A binder to coenzyme PQQ synthesis protein D (PqqD) from Bacillota faced a mixed chemical problem at this site, where apolar side chains from helices and strands lay beside charged residues and backbone groups open to hydrogen bonding. All structures and changes in binding described here were computed from modelled interfaces, not measured.

The target sequence was: MKIKNGFAKRKIADSNIVVPVGRATNDFNGMITLNDSGSFFWDCLTHETTIDKVVEKVISEYDIDTETAKRDIEKFIKMLEDNNLLEK

The starting minibinder, of 65 residues, was: QFFFLKITPAAKSREDLEAEAKAAGGDSIEEEMLELDDNGRPIAEIIAVRKDGKVSAFTYFPYRQ

The two are predicted to dock like this:
Amino acid sequence: MKIKNGFAKRKIADSNIVVPVGRATNDFNGMITLNDSGSFFWDCLTHETTIDKVVEKVISEYDIDTETAKRDIEKFIKMLEDNNLLEK
Amino acid sequence: QFFFLKITPAAKSREDLEAEAKAAGGDSIEEEMLELDDNGRPIAEIIAVRKDGKVSAFTYFPYRQ
Repeated sequence: MKIKNGFAKRKIADSNIVVPVGRATNDFNGMITLNDSGSFFWDCLTHETTIDKVVEKVISEYDIDTETAKRDIEKFIKMLEDNNLLEK
Repeated sequence: QFFFLKITPAAKSREDLEAEAKAAGGDSIEEEMLELDDNGRPIAEIIAVRKDGKVSAFTYFPYRQ
């Protein structure tokens, strides 16, 4: 799984902002605000990956347990899926 | 929940963009940013509104709606 191409992420003040700039403008009409951990999840999903690989990266970067990481990553992915942000 | 993700729908007009920024009611430093395409052409505006030192809202207006 991976996030669709055509998004730009930048930091404005204390927030990470994602906007469609390329082909994604056809699929998504809005902008996304992320905290630093949400931005890290986003970055993990910019290339083809699996939930298990994302969990490994998250627990190596943050002091949270595997079950908490998996639950939050699945929730994050569902939010992306519900908003047409994932490659089919 | 360890992450935060918020989706802000695109404003339908410049008047709605300005109204939403006012409605956020911040004591803020507002920062207007232009997104550019590969040819340097503006494609969107983003305004960040702060209240009490924290971003209270963003407004987003893509020019191609």

Its first strand paired with target Met31 and Thr33, while its Phe3 and Leu5 lay against target Phe76 and Met79. Each step was made on, and compared with, the best design so far, termed the parent sequence. Residues below belong to the binder unless assigned to the target.

The first step put histidine in place of Val55, a fourth-strand residue that grazed target Ala13. The ranking hardly moved, and the parent sequence was kept. His55 hydrogen-bonded to that alanine's backbone, but lost contacts at Phe58 may have offset the gain.

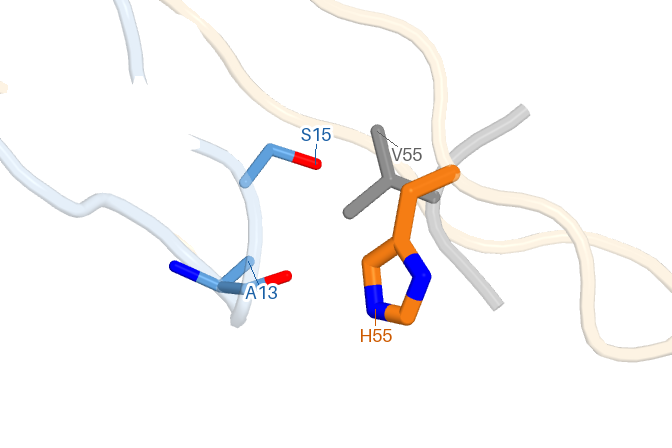
Histidine (orange) in place of Val55 (gray), with target Ala13 and Ser15 (blue). These views use one predicted model apiece and draw its polar contacts as dashes; the description keeps to bonds found in a majority of the models.

Aspartate in place of Glu31, which brushed target Ile12 from the second strand, accompanied lysine in place of third-strand Ile43, which touched target Val21. The pair was predicted to be tolerated but was not adopted. Neither new residue held a contact, though a salt bridge to target Arg10 passed from Glu35 to Glu32, suggesting a compensating rearrangement.

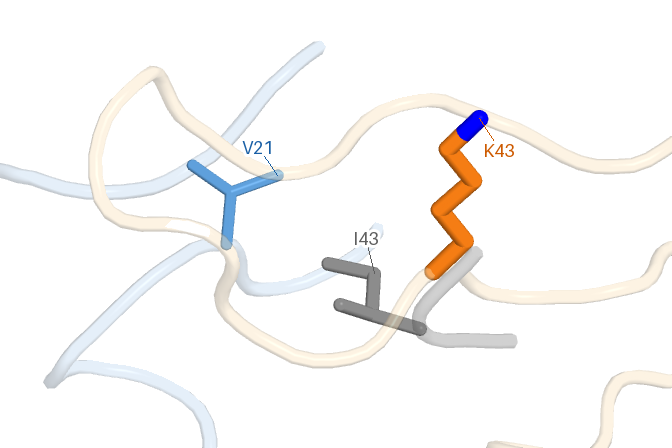
Lysine in place of Ile43, with target Val21.

Next came glutamine in place of Phe4, which lay along target Thr33 to Asn35, and phenylalanine in place of Leu5, which sat among target Ile32, Leu34, Phe76 and Met79. The variant ranked level and was set aside. Gln4 kept the backbone bonds to target Asn35, and Phe5 occupied the same pocket while reaching target Leu80, which probably preserved the essentials.

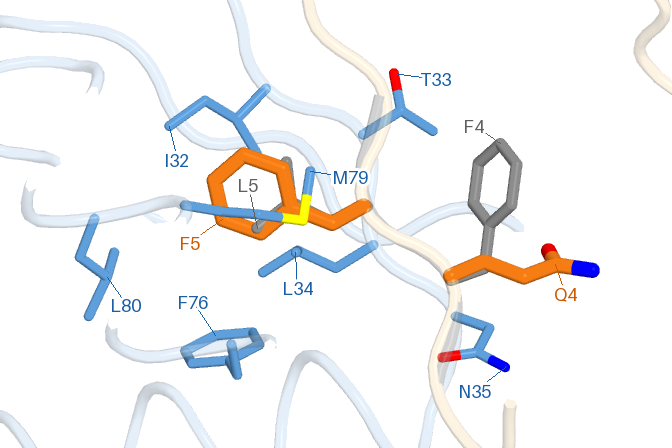
Glutamine and phenylalanine in place of Phe4 and Leu5, with target Leu34, Asn35, Phe76 and Leu80.

Tyrosine in place of Phe2, a loop residue against target Ser37, Phe41, Tyr62 and Ile64, was combined with histidine in place of Ile43, beside target Val21. With no real change in rank, the parent sequence stood. Tyr2 moved toward target Thr68 yet retained its backbone bonds, and His43 still met the valine.

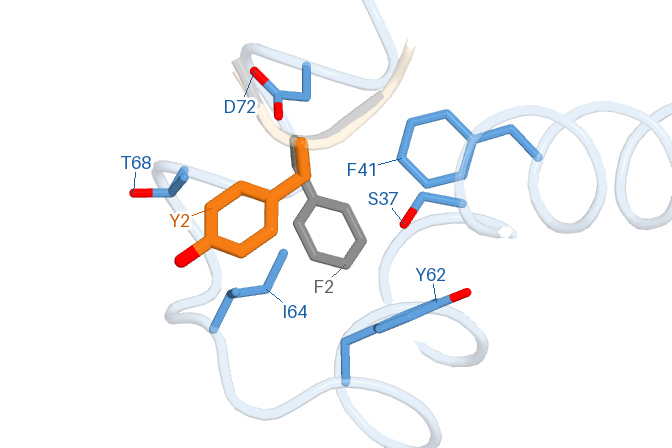
Tyrosine in place of Phe2, with target Phe41, Tyr62, Ile64 and Thr68.

The fifth step introduced tyrosine in place of Phe61, a loop residue without a stable target contact. This ranked better and became the parent sequence. Tyr61 made no lasting contact either, so the interface did not explain the gain.

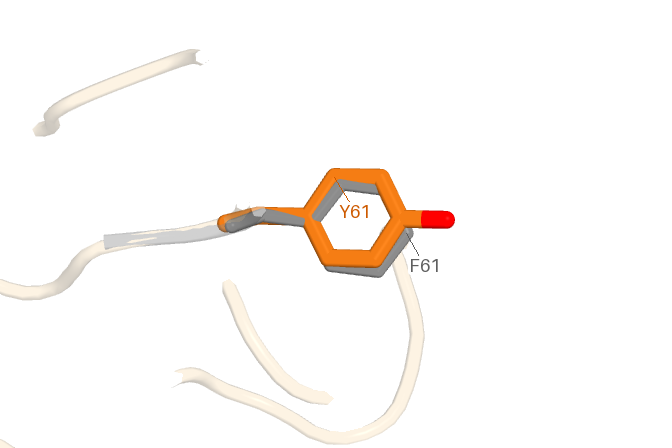
Tyrosine in place of Phe61.

Aspartate in place of fourth-strand Phe58, which covered target Ile12, Ser15, Ile17, Met31 and Thr33, came with valine in place of Arg64, an unengaged loop residue. The combination was predicted to be damaging and was dropped. Val64 reached target Thr25, but Asp58 only skimmed target Met31; a small carboxylate probably suited this largely apolar patch poorly.

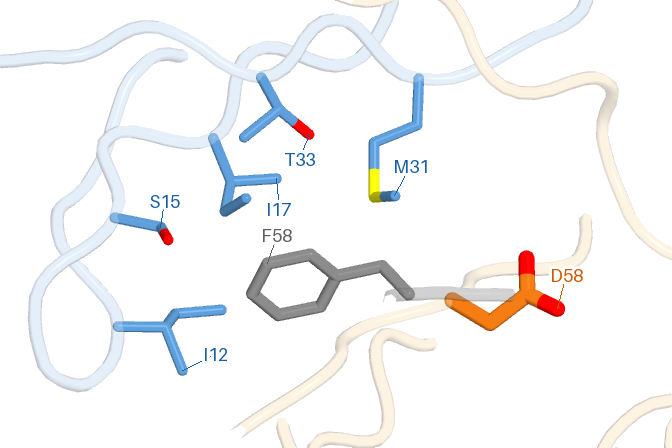
Aspartate in place of Phe58, with target Ile12, Ile17 and Met31.

Leucine in place of Phe2 and arginine in place of Phe4 removed the rings beside target Phe41 and Leu34, respectively. The design ranked much like the parent sequence, which remained. Leu2 still met target Phe41 and Tyr62, and both positions kept their backbone bonds, suggesting that neither required a ring.

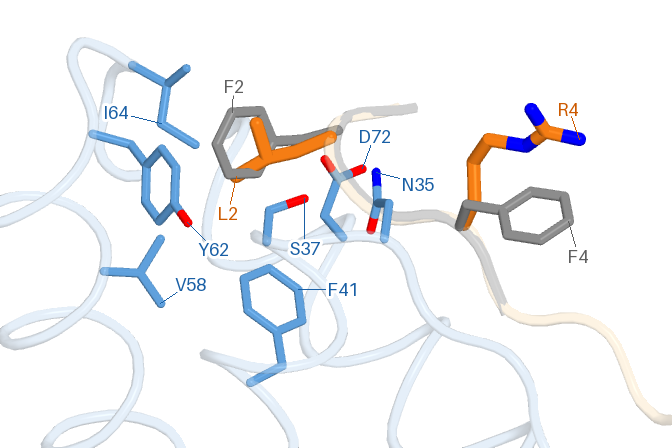
Leucine and arginine in place of Phe2 and Phe4, with target Asn35, Phe41 and Tyr62.

Histidine in place of Leu5, in the pocket by target Phe76, was paired with isoleucine in place of Phe58, over the patch around target Ile17. The result ranked worse and was discarded. Ile58 retained the apolar partners, whereas His5 touched only target Met79. Poor filling of the pocket by a polar ring was a plausible cause, though neither mutation was isolated.

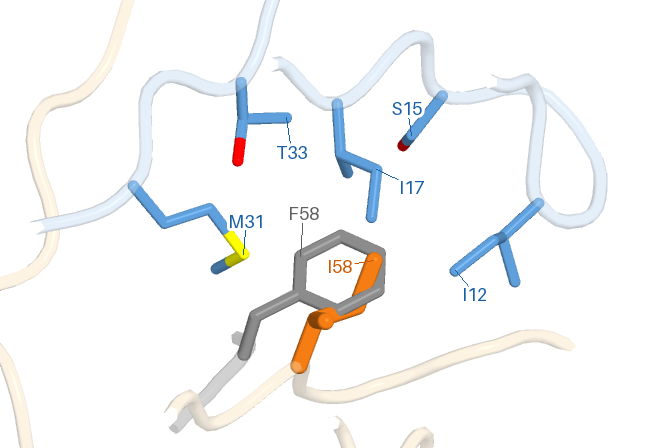
Isoleucine in place of Phe58, with target Ile12, Ile17 and Met31.

The fourth strand then received leucine in place of Ala57, which had no regular partner, and phenylalanine in place of Tyr60, which touched target Val19, Gly30 and Met31. Predicted to be advantageous, both were carried forward. Leu57 met target Met31, Phe60 disengaged, and Glu30 and Glu31 settled around target Ile12 and Ala13. The benefit may have come from this reseating of the sheet.

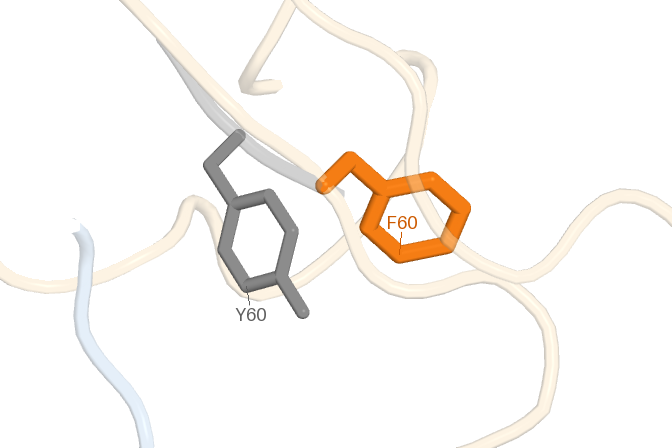
Phenylalanine in place of Tyr60, with the earlier binder superimposed on the new pose.

Methionine in place of Gln1, which brushed target Asp72 and Lys75, accompanied glycine in place of Ala10, which rested against target Asn29 and bonded to its backbone. This variant ranked far worse and was rejected. Met1 contacted target Lys75, but Gly10 lost the backbone bond, as did Phe2 with target Ser37. Glycine's flexibility may have frayed the strand pairing, although methionine could have contributed.

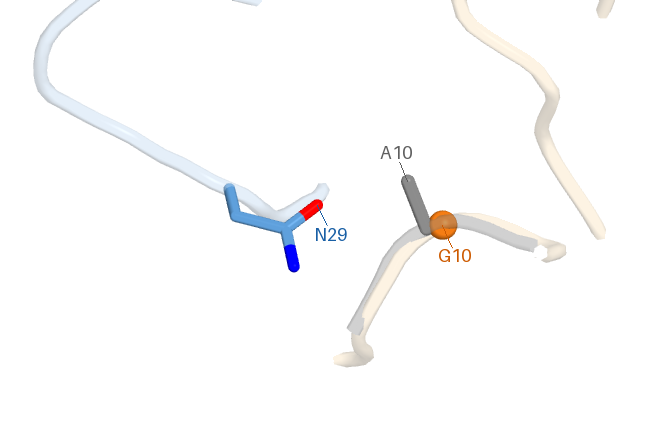
Glycine in place of Ala10, with target Asn29.

Tyrosine in place of Glu45 altered a third-strand position with no persistent target contact. The mutation was predicted to be damaging, leaving the parent sequence unchanged. Tyr45 also lacked a partner, and scattered changes elsewhere, including Glu30 leaving target Ala13, offered no clear cause.

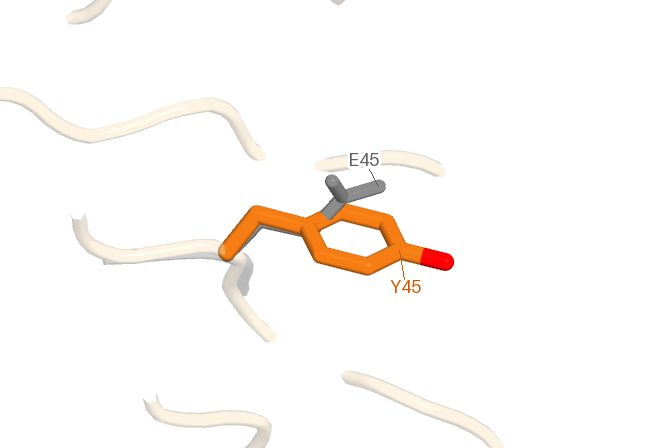
Tyrosine in place of Glu45.

The twelfth step combined histidine in place of Phe2, backbone-bonded to target Ser37 and Asp72, with tryptophan in place of second-strand Glu35, salt-bridged to target Arg10. It ranked worse and was not kept. Trp35 spread across target strand residues including Ile17 and Val19, but His2 was left nearly detached. The added surface apparently could not repay the lost loop contacts and charge pair.

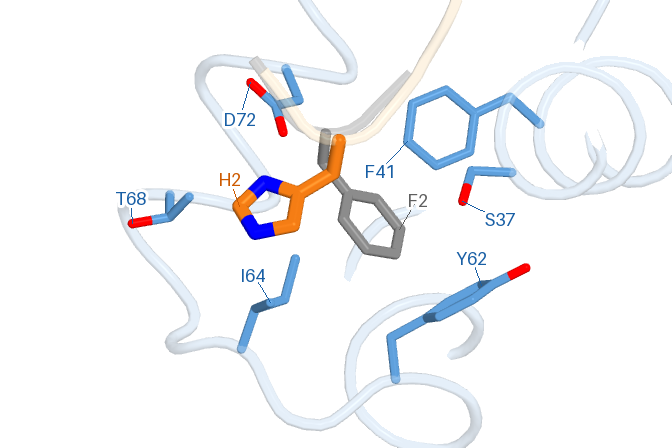
Histidine in place of Phe2, with target Ser37, Phe41, Tyr62 and Asp72.

Leucine in place of Pro42, an unengaged loop residue, came with valine in place of Thr59, which by now touched target Met31 from the fourth strand. The pair ranked better and entered the parent sequence. Leu42 found no partner, while Val59 stayed on the methionine, joined by Ile46. Exchanging a hydroxyl for a methyl may have suited that apolar neighbour, but removing proline could also have mattered.

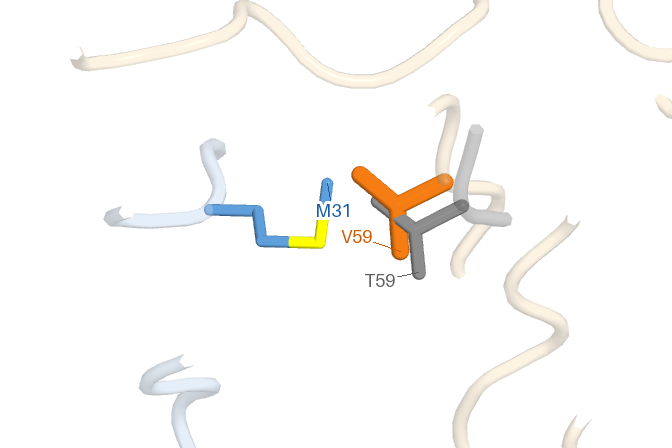
Valine in place of Thr59, with target Met31.

Phenylalanine was then put in place of both Glu31 and Tyr61, which hydrogen-bonded to the target backbone at Ala13 and Gly30, respectively. The ranking worsened, and neither was retained. Phe31 lost contact, while Phe61 lay against target Val19, Pro20 and Gly30 without the bond. The missing polar groups were a likely cause, although tyrosine had been preferred before its bond appeared.

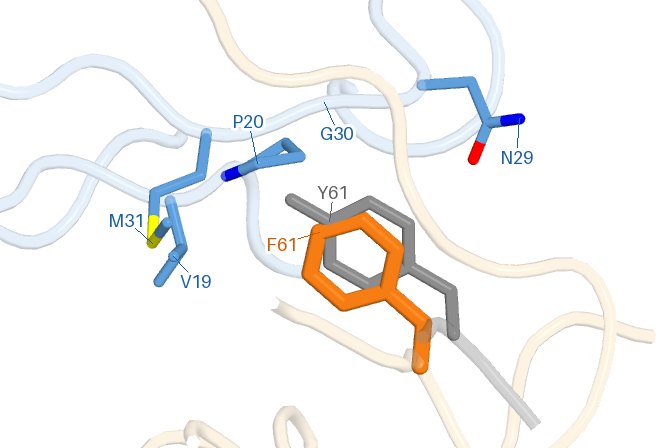
Phenylalanine in place of Tyr61, with target Val19, Pro20 and Gly30.

Tyrosine in place of Phe4, along target Thr33 to Asn35, accompanied asparagine in place of terminal Gln65, which grazed target Thr25 and Asn26. These were predicted to be tolerated, without displacing the parent sequence. Tyr4 reproduced the old contacts, and Asn65 gave up only marginal ones.

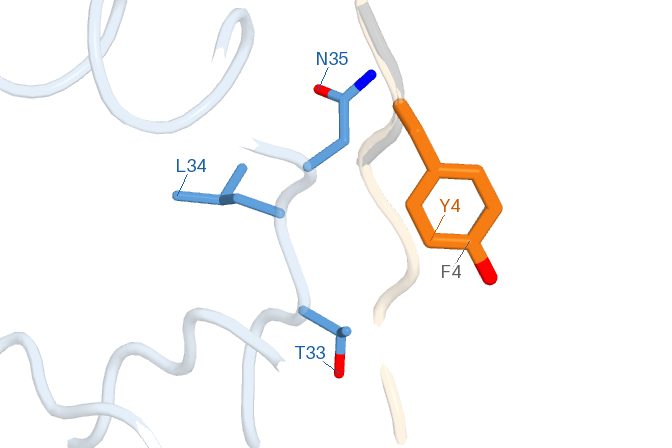
Tyrosine in place of Phe4, with target Thr33, Leu34 and Asn35.

Serine in place of Thr8 trimmed a first-strand residue paired with target Met31. The rank was essentially unchanged, so threonine stayed. Ser8 preserved the pairing, as expected of a main-chain interaction, though Ala10 lost its bond to target Asn29. Loss of that bond alone therefore seemed insufficient to explain the glycine variant.

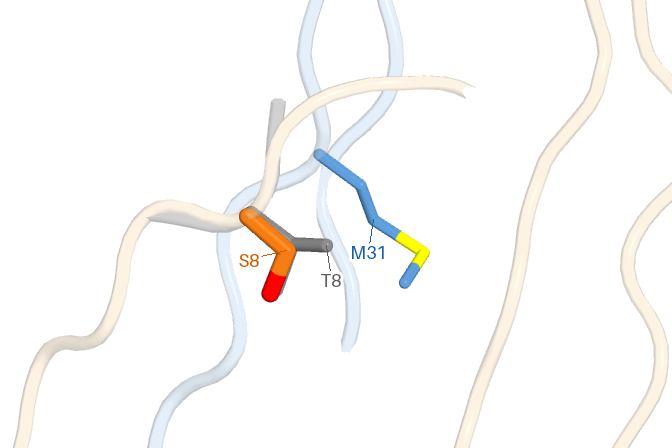
Serine in place of Thr8, with target Met31.

Leucine in place of Glu30 changed a second-strand residue resting on target Ala13. It was predicted to be severely damaging and was abandoned. Leu30 held no contact, the binder shifted, and Glu31 lost its hold on target Ile12 and Ala13, suggesting that Glu30 had helped position this strand.

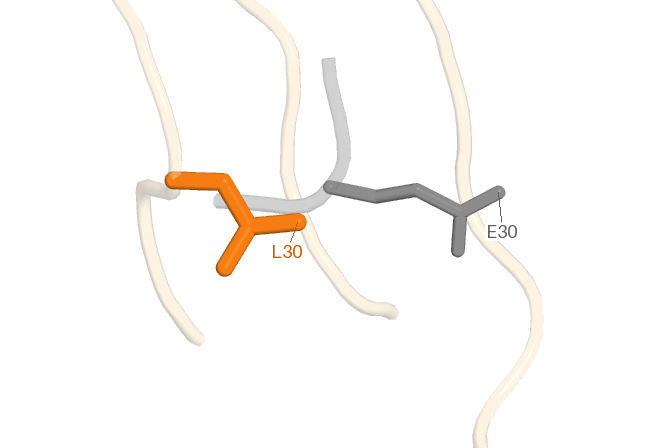
Leucine in place of Glu30, with the earlier binder superimposed on the new pose.

Arginine in place of helical Glu20 was combined with tyrosine in place of Glu45; neither glutamate had a stable target contact. The design ranked better and became the parent sequence. Neither new residue engaged the target, but Arg64 gained contacts with target Pro20 and Asn26. Since Tyr45 alone had ranked worse, the effect was presumably indirect and depended on Arg20 or the intervening mutations.

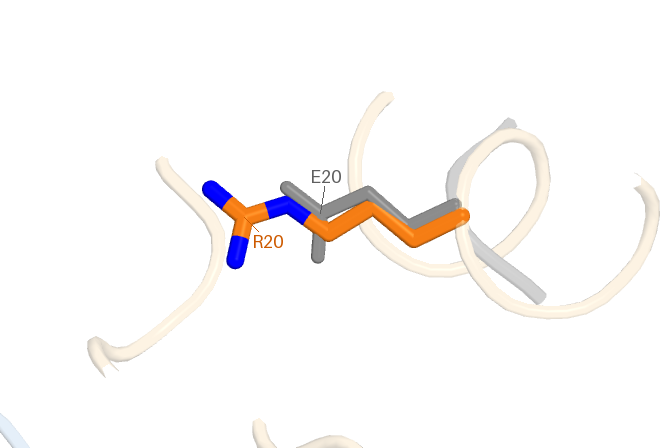
Arginine in place of Glu20.

This design was the best overall, ranking far better than the start with a confidently predicted interface. It carried Arg20, Leu42, Tyr45, Leu57, Val59, Phe60 and Tyr61: QFFFLKITPAAKSREDLEARAKAAGGDSIEEEMLELDDNGRLIAYIIAVRKDGKVSLFVFYPYRQ

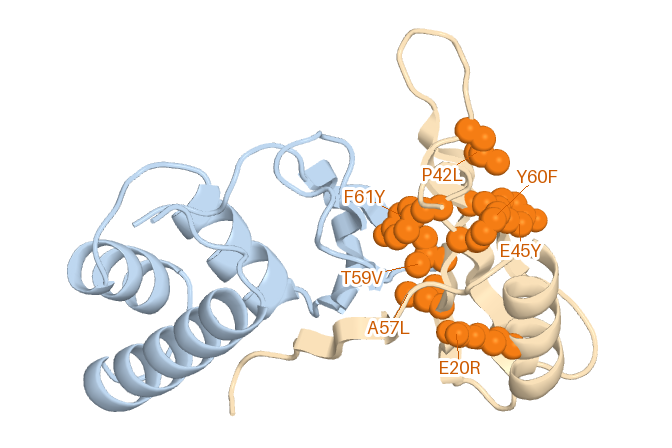
The final complex, with the target pale blue, the binder pale orange and mutated side chains as orange spheres.

Overall, the predictions favoured a binder whose residues 4 to 10 paired with the target backbone from Asn35 to Asn29, with apolar side chains at positions 3 and 5 against target Phe76 and Met79. Position 2 accepted phenylalanine, tyrosine or leucine, and position 4 varied widely. Across the sheet, the preferred designs had valine at 59 on target Met31, tyrosine at 61 beside target Gly30, glutamates at 30 and 31 near target Ala13, and glutamate at 35 facing target Arg10. The predictions argued against leucine at 30 and, less certainly because the mutations came in pairs, against histidine at 2 or 5, glycine at 10, aspartate at 58 and aromatic rings at 31 or 35.